# Minibinder design against CcmA

The binder covers a surface of CcmA made of β-strands and their adjoining loops at the N-terminal end of the target sequence. An exposed strand edge offers backbone hydrogen bonds, and beside it lies a patch of leucines and phenylalanines bordered by charged residues. The target comes from Spirochaetia and is annotated as an integral membrane protein involved in cell shape determination, though this sequence may be just one domain.

Target sequence: MQLTTILSEDIRFRGNLKFDHTLRINGSFQGTIQSTGELIIGADGKVEADIKTESMQLEGDLTGNVIAGKRISLRRTARMHGDLRCQELEIEAGSKFTGSCIMDNP

Starting minibinder, 63 residues: DEKGFFFLVIKQVFVEKDEDGEEEKRESLLIFDGEYEDKEEYEEQLKGAEKFVKEAEENFKNQ

Structure prediction before any mutation:
């Protein structure tokens, strides 16, 4: 069973966030995020942060730099500004990405 | 003096039995060091933190 925590749409946090499971952000966050699990930024999510995680799925707005140990997925509604580093990058048609990506070999 | 910080910890423990009746224990940990610059931001974040904790408990029951 995978545990998922949800930061709902009307919640606005600023600071330093750490977690070891799946977190879905549908609200607003500013600061830093460090995770050994999966980060999901929902379509209504607005995040401005430097992020280190294992994997990330973006459906909303993200400004900042992301280091993912495995995978980054930009979904159709994603708006990404900044630099990405990961092993695998998936980009769906319709997503908007401004920045650079360095993909490491496994 | 660290005016303008607060600390939130959420730890959840989930125990379930598989097909063989063996218990599986899964744990999750979330730590948030919140920052604020004034009373208005503190009160907004505190309300958000209360809602976040309450919803985390509800979502845990549904998993």
């Amino acid at each position: 069973m995978q545990l998922t925590t949800i930061l709902s749409e009307d919640i606005r946090f600023r600071g330093n966030l750490k977690f070891d499971h799946t977190l879905r952000i549908n609200g607003s966050f500013q600061g830093t995020i460090q995770s050994t699990g999966e980060l999901i930024i929902g379509a209504d999510g607005k995040v401005e942060a430097d992020i280190k995680t294992e994997s990330m799925q973006l459906e909303g707005d993200l400004t900042g730099n992301v280091i993912a140990g495995k995978r980054i997925s930009l979904r159709r509604t994603a708006r990404m500004h900044g630099d990405l580093r990961c092993q695998e990058l998936e980009i769906e048609a319709g997503s908007k990405f401004t920045g650079s990506c360095i993909m490491d070999n496994p | 003096d660290e005016k303008g910080f607060f600390f939130l910890v959420i730890k959840q423990v989930f125990v379930e039995k598989d097909e063989d009746g063996e218990e599986e224990k899964r744990e999750s940990l979330l730590i948030f060091d919140g920052e604020y610059e004034d009373k208005e931001e503190y009160e907004e974040q505190l309300k958000g933190a209360e809602k976040f904790v309450k919803e985390a408990e509800e979502n845990f029951k549904n998993q």

The starting binder pairs its second strand with the target edge between R14 and D20, and lays its helix across the stretch from target L3 to R14. All structures and binding effects described here are computed predictions, not laboratory measurements. Each trial mutates the incumbent, meaning the best design so far, and is compared with it. Mutations always refer to the binder.

1. The short version for E24V: likely no change in binding. Position 24 is on the binder's second strand, where neither glutamate nor valine makes lasting contact with the target. Valine generally suits a β-strand, but that brings no evident benefit here. The starting design remains the incumbent.

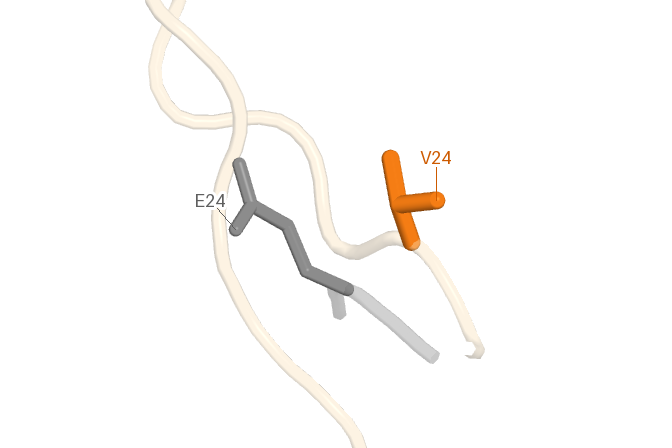
E24V, with the old side chain in gray and the new in orange; target residues, blue in close-ups, are too distant to appear here. Here and below, any dashes link polar atoms that lie close in one sampled model; a bond that most other predictions lack is treated as absent in the text.

2. Once F14Y/S28A is introduced, the design is predicted to become a tighter binder. On the first strand, F14 lay against target M1 and L3, and tyrosine keeps only L3. On the second, S28 touched target L3 and H21, and alanine keeps only H21. Binder Q12 now reaches target L3, while a hydrogen bond to the backbone of target M1 passes from binder R26 to E16. The smaller, nonpolar alanine and the more polar tyrosine may let the target's N-terminus settle differently, but their effects cannot be separated. Both are carried forward.

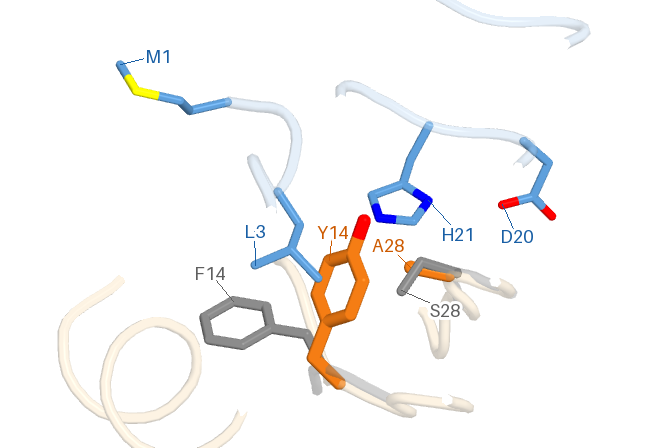
F14Y and S28A with target M1, L3, D20 and H21.

3. The E50K variant may well bind the target about as tightly as the incumbent. The mutation reverses a charge on the helix, at a position where neither side chain engages the target. Elsewhere, binder Q63 loses its hydrogen bond to the backbone of target T4, at no apparent cost. E50K is not kept.

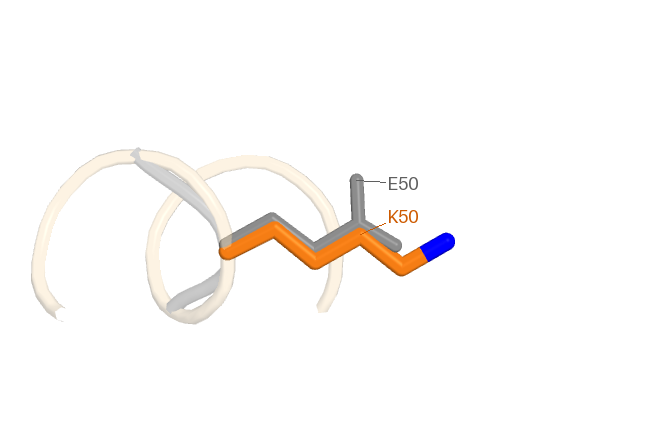
E50K, with no target residue near enough to draw.

4. Judged against the incumbent, E40K/N59Q confers improved predicted binding. Both positions are in the helix, and residue 40 has no stable target contact before or after. N59 hydrogen-bonded to the backbone of target T4, whereas glutamine, one methylene longer, bonds to the backbone of target I6 and rests against that residue. Binder Q63 also comes to lie against target T4. The added reach is a plausible explanation, although the charge reversal at 40 could contribute. The double mutant becomes the incumbent.

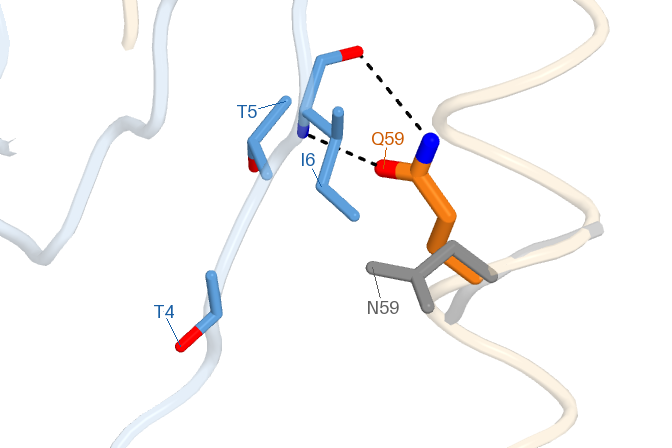
N59Q with target T4, T5 and I6.

5. Modelled binding by the E27P/F52M variant trails far behind that of the incumbent. The binder can no longer be placed reliably on the target, so only the old contacts offer clues. From the helix, F52 spread its ring over target T5, I6, L7, F13 and L23, a space that flexible methionine may fill poorly. E27 only grazed target D20, but it belongs to the pairing strand, which proline could distort. Either mutation might be responsible, and both are dropped.

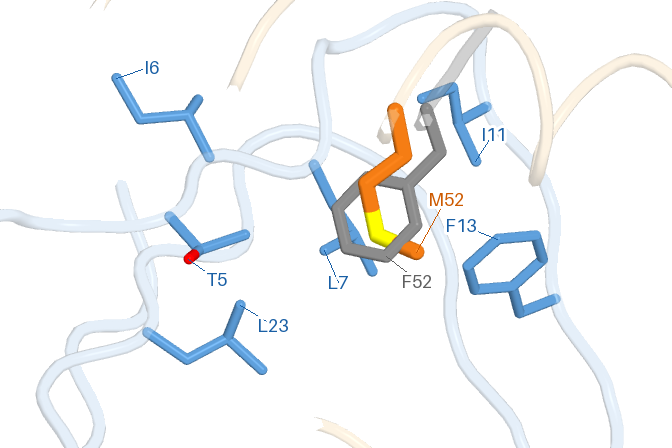
F52M with target T5, I6, L7, I11, F13 and L23.

6. The predicted affinity conferred by L29M/E41D falls below that of the incumbent. Strand residue 29 keeps its hydrogen bonds to target D20, as expected for bonds made through the backbone. Helix residue 41 still forms a salt bridge with target R14 despite being shorter. Binder E35 loses its own salt bridge to that arginine and gains a backbone hydrogen bond to it, and binder Q63 no longer rests on target T4. These shifts do not clearly explain the decline. Neither mutation is kept.

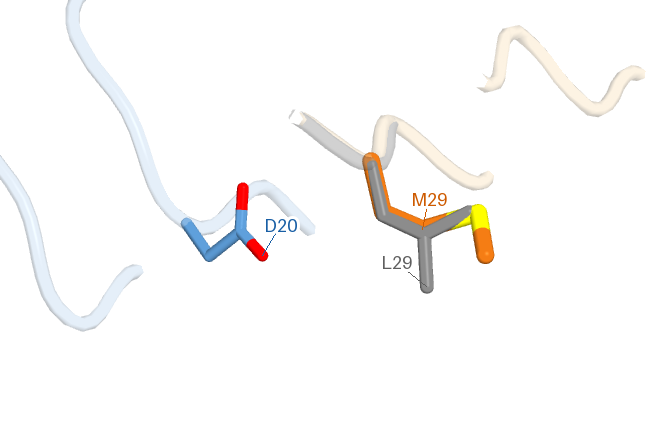
L29M beside target D20.

7. The short version for F6L: likely better binding. Neither phenylalanine nor leucine at this first-strand position is in sustained contact with the target, so the effect appears indirect. Along the second strand, binder D33 gains a hydrogen bond to target N16, and binder Y36 gains one to the backbone of target R14. Binder E35 gives up its backbone pairing and salt bridge with target R14 and its contact with G15, but makes a different hydrogen bond to R14 through its own backbone. A smaller side chain at 6 may repack the binder and adjust how the strand meets the target. F6L joins the incumbent.

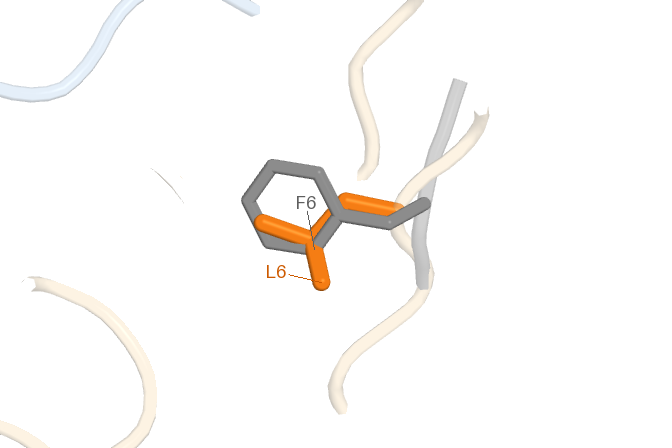
F6L, with no target residue within drawing range.

8. Once Y36Q is introduced, the design is expected to become a much weaker binder. Y36, on the second strand, lay against target R14 and hydrogen-bonded to its backbone. With glutamine, no dependable bound arrangement emerges. Glutamine can also form hydrogen bonds, but it lacks tyrosine's reach and flat ring, which suggests that the particular shape of tyrosine matters to the interface or to the binder's fold. Y36 stays.

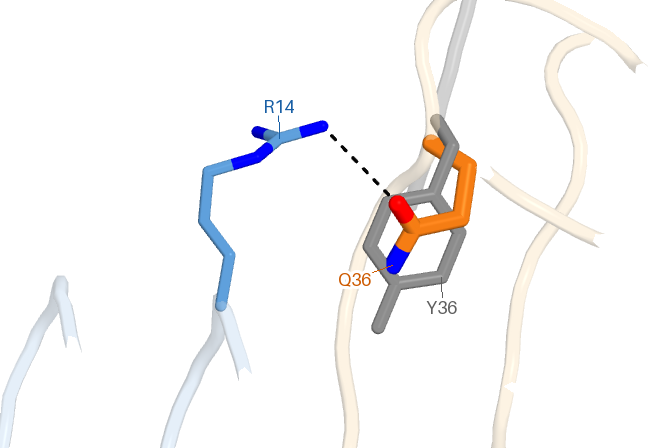
Y36Q beside target R14.

9. The F32W/E41I variant may well bind the target far less tightly than the incumbent. Its position on the target is too uncertain to read new contacts from. F32, on the pairing strand, nestled among target F13, R14, G15, N16, L17 and F29, where the larger tryptophan may not fit. On the helix, isoleucine removes the charge that formed a salt bridge with target R14. The trial cannot distinguish crowding from the lost charge pair, and the variant is discarded.

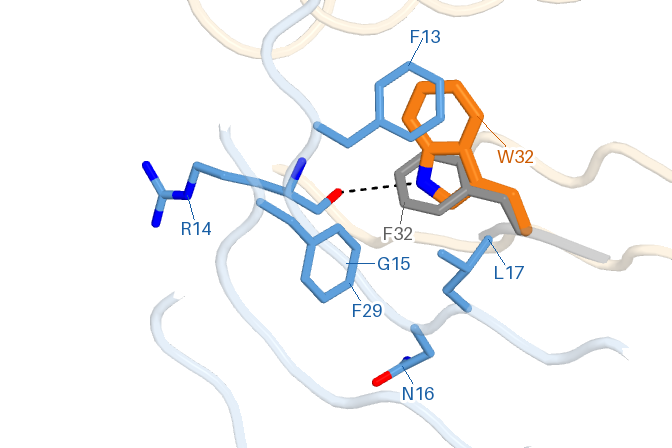
F32W with target F13, R14, G15, N16, L17 and F29.

10. Judged against the incumbent, Y36W/E55N confers greatly diminished binding in the prediction. Tryptophan on the strand preserves tyrosine's contact with target R14 and the hydrogen bond to its backbone. Asparagine on the helix keeps the hydrogen bond to target S8 and even removes a negative charge near target D10. The losses are elsewhere: binder E35 drops its backbone hydrogen bond to target R14, and binder F60 leaves target L3. The local contacts do not explain so large a fall, though the binder may be seated slightly differently. The incumbent stands.

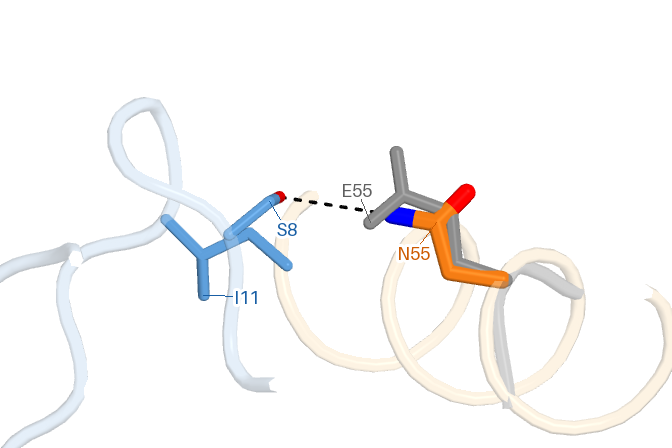
E55N with target S8 and I11.

11. Computed binding by the G48S/Q63N variant falls far short of the incumbent's. In the helix, G48 only skimmed target I11 and F13, whereas serine sits against both and hydrogen-bonds to the backbone of target R12. At the binder's C-terminus, Q63 touched target L3 and bonded to the backbone of T4, while the shorter asparagine contacts only target M1. Binder Q59 also loses its hold on target I6. The losses at this end may outweigh the gains at 48, or a hydroxyl may be costly beside nonpolar residues. Neither mutation is carried forward.

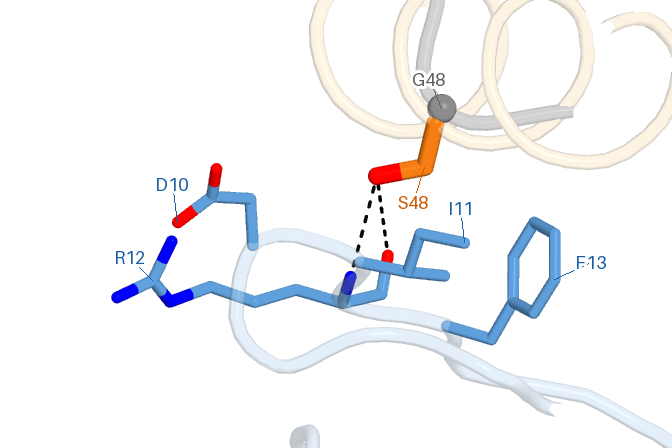
G48S with target D10, I11, R12 and F13.

12. The expected affinity conferred by G34P/E41G trails that of the incumbent by a wide margin, and no convincing complex is predicted. G34, on the pairing strand, made only glancing contact with target R14 and G15. Proline restricts the backbone and has no amide hydrogen, so it could disturb the neighbouring strand pairing. Glycine at 41 removes the salt bridge to target R14 and may also loosen the helix. Either could account for the result, and both are rejected.

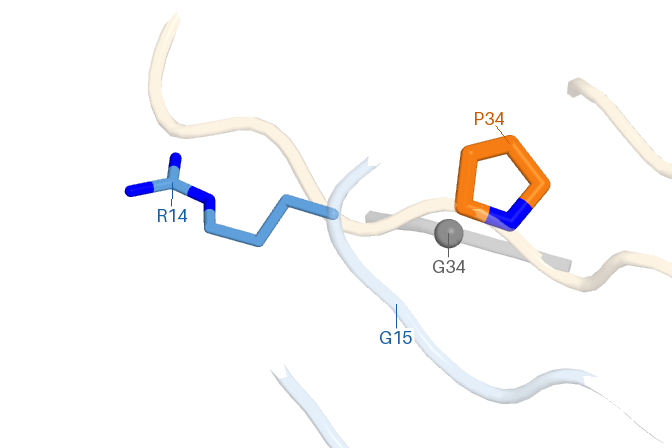
G34P beside target R14 and G15.

13. The short version for L30Q/I31V: likely much worse binding. The variant has no trustworthy placement on the target. On the second strand, L30 fitted against target L17, F19 and L23, a nonpolar cluster with little to offer glutamine's amide. I31 paired with target K18 through its backbone, which valine should also be able to do. Chemistry therefore points to L30Q, although this trial does not isolate it. Neither mutation is kept.

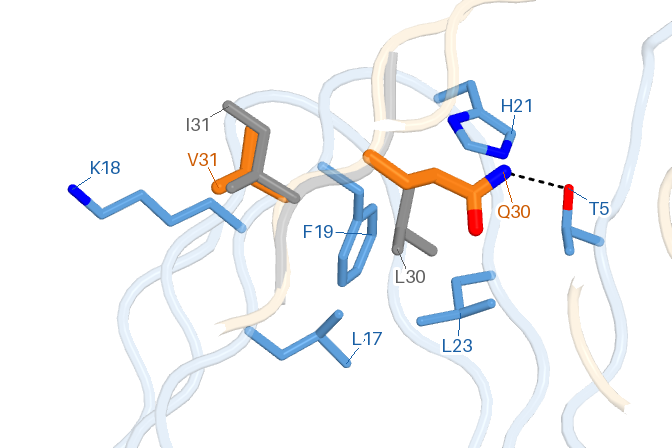
L30Q and I31V with target T5, L17, K18, F19, H21 and L23.

14. Once R26K is introduced, the design is predicted to be neither a tighter nor a weaker binder. This second-strand arginine lost its hydrogen bond to target M1 in trial 2 and has no persistent target partner in the incumbent. Lysine keeps the positive charge and finds no partner either. The incumbent is unchanged.

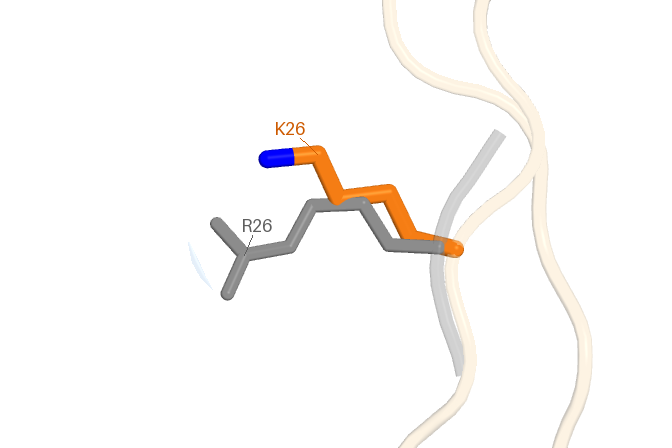
R26K, with no target residue close enough to show.

15. Taken alone, the G48F variant may well bind the target as tightly as the incumbent. Where glycine made only faint contact from the helix, phenylalanine lies against target I11, R12 and F13. Meanwhile binder K51 loses its salt bridge to target D10, so gain and loss may cancel. The site evidently accepts a large side chain, which argues against simple crowding by serine in trial 11. G48F is not adopted.

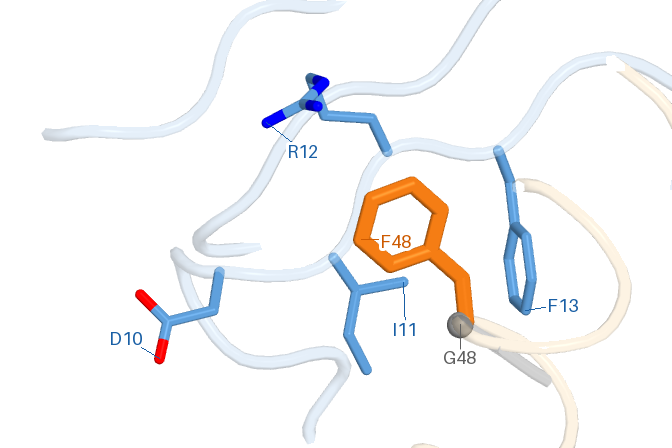
G48F with target D10, I11, R12 and F13.

16. Judged against the incumbent, L30F/F52E confers sharply reduced predicted binding, and the bound geometry cannot be assigned with confidence. Phenylalanine at strand position 30 remains hydrophobic but may be too bulky for the space beside target L17, F19 and L23. Glutamate at helix position 52 puts a charge where a ring covered target T5, L7, I11 and F13, and burying it there would probably be costly. Their separate effects are unknown, and both are dropped.

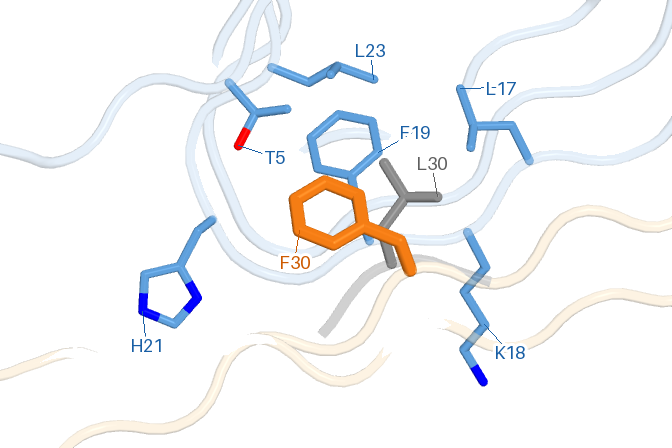
L30F with target T5, L17, K18, F19, H21 and L23.

The best design overall is the incumbent from trial 7, which carries F6L/F14Y/S28A/E40K/N59Q. It is predicted to bind far better than the starting design, and its interface is modelled with confidence.

Final sequence: DEKGFLFLVIKQVYVEKDEDGEEEKREALLIFDGEYEDKKEYEEQLKGAEKFVKEAEEQFKNQ

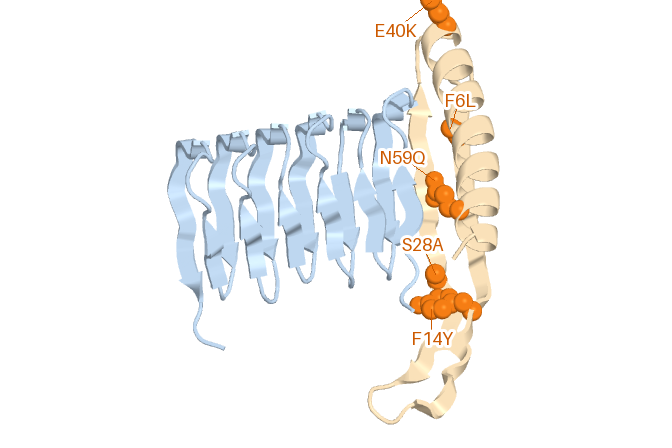
The whole final complex, with the target in pale blue, the binder in pale orange and side chains that differ from the start as orange spheres.

For this target, the predictions favor a binder strand that pairs with the exposed edge, with the backbones of binder residues 29, 31 and 33 bonding to target D20, K18 and N16. Hydrophobic side chains cover the adjoining patch: binder L30 against target L17, F19 and L23, binder F32 near target F13, L17 and F29, and binder F52 over target L7, I11 and F13. Around target R14, the favored residues are tyrosine at binder position 36 and glutamate at 41. Every variant altering 30, 32, 36, 41 or 52 fares worse, although only position 36 is tested alone.

Toward the target's N-terminus, the predictions favor the reach of glutamine at binder positions 59 and 63, which bond to the backbones of target I6 and T4, along with binder Y14 and A28. All of that evidence comes from paired mutations. Leucine at binder position 6 helps by itself without a steady target contact, whereas the substitutions tried at 24, 26 and 50 make little difference, and extra contact at 48 brings no net gain. The predictions suggest avoiding proline in the pairing strand, polar or charged replacements for the residues covering the hydrophobic patch, and larger rings at binder positions 30, 32 and 36.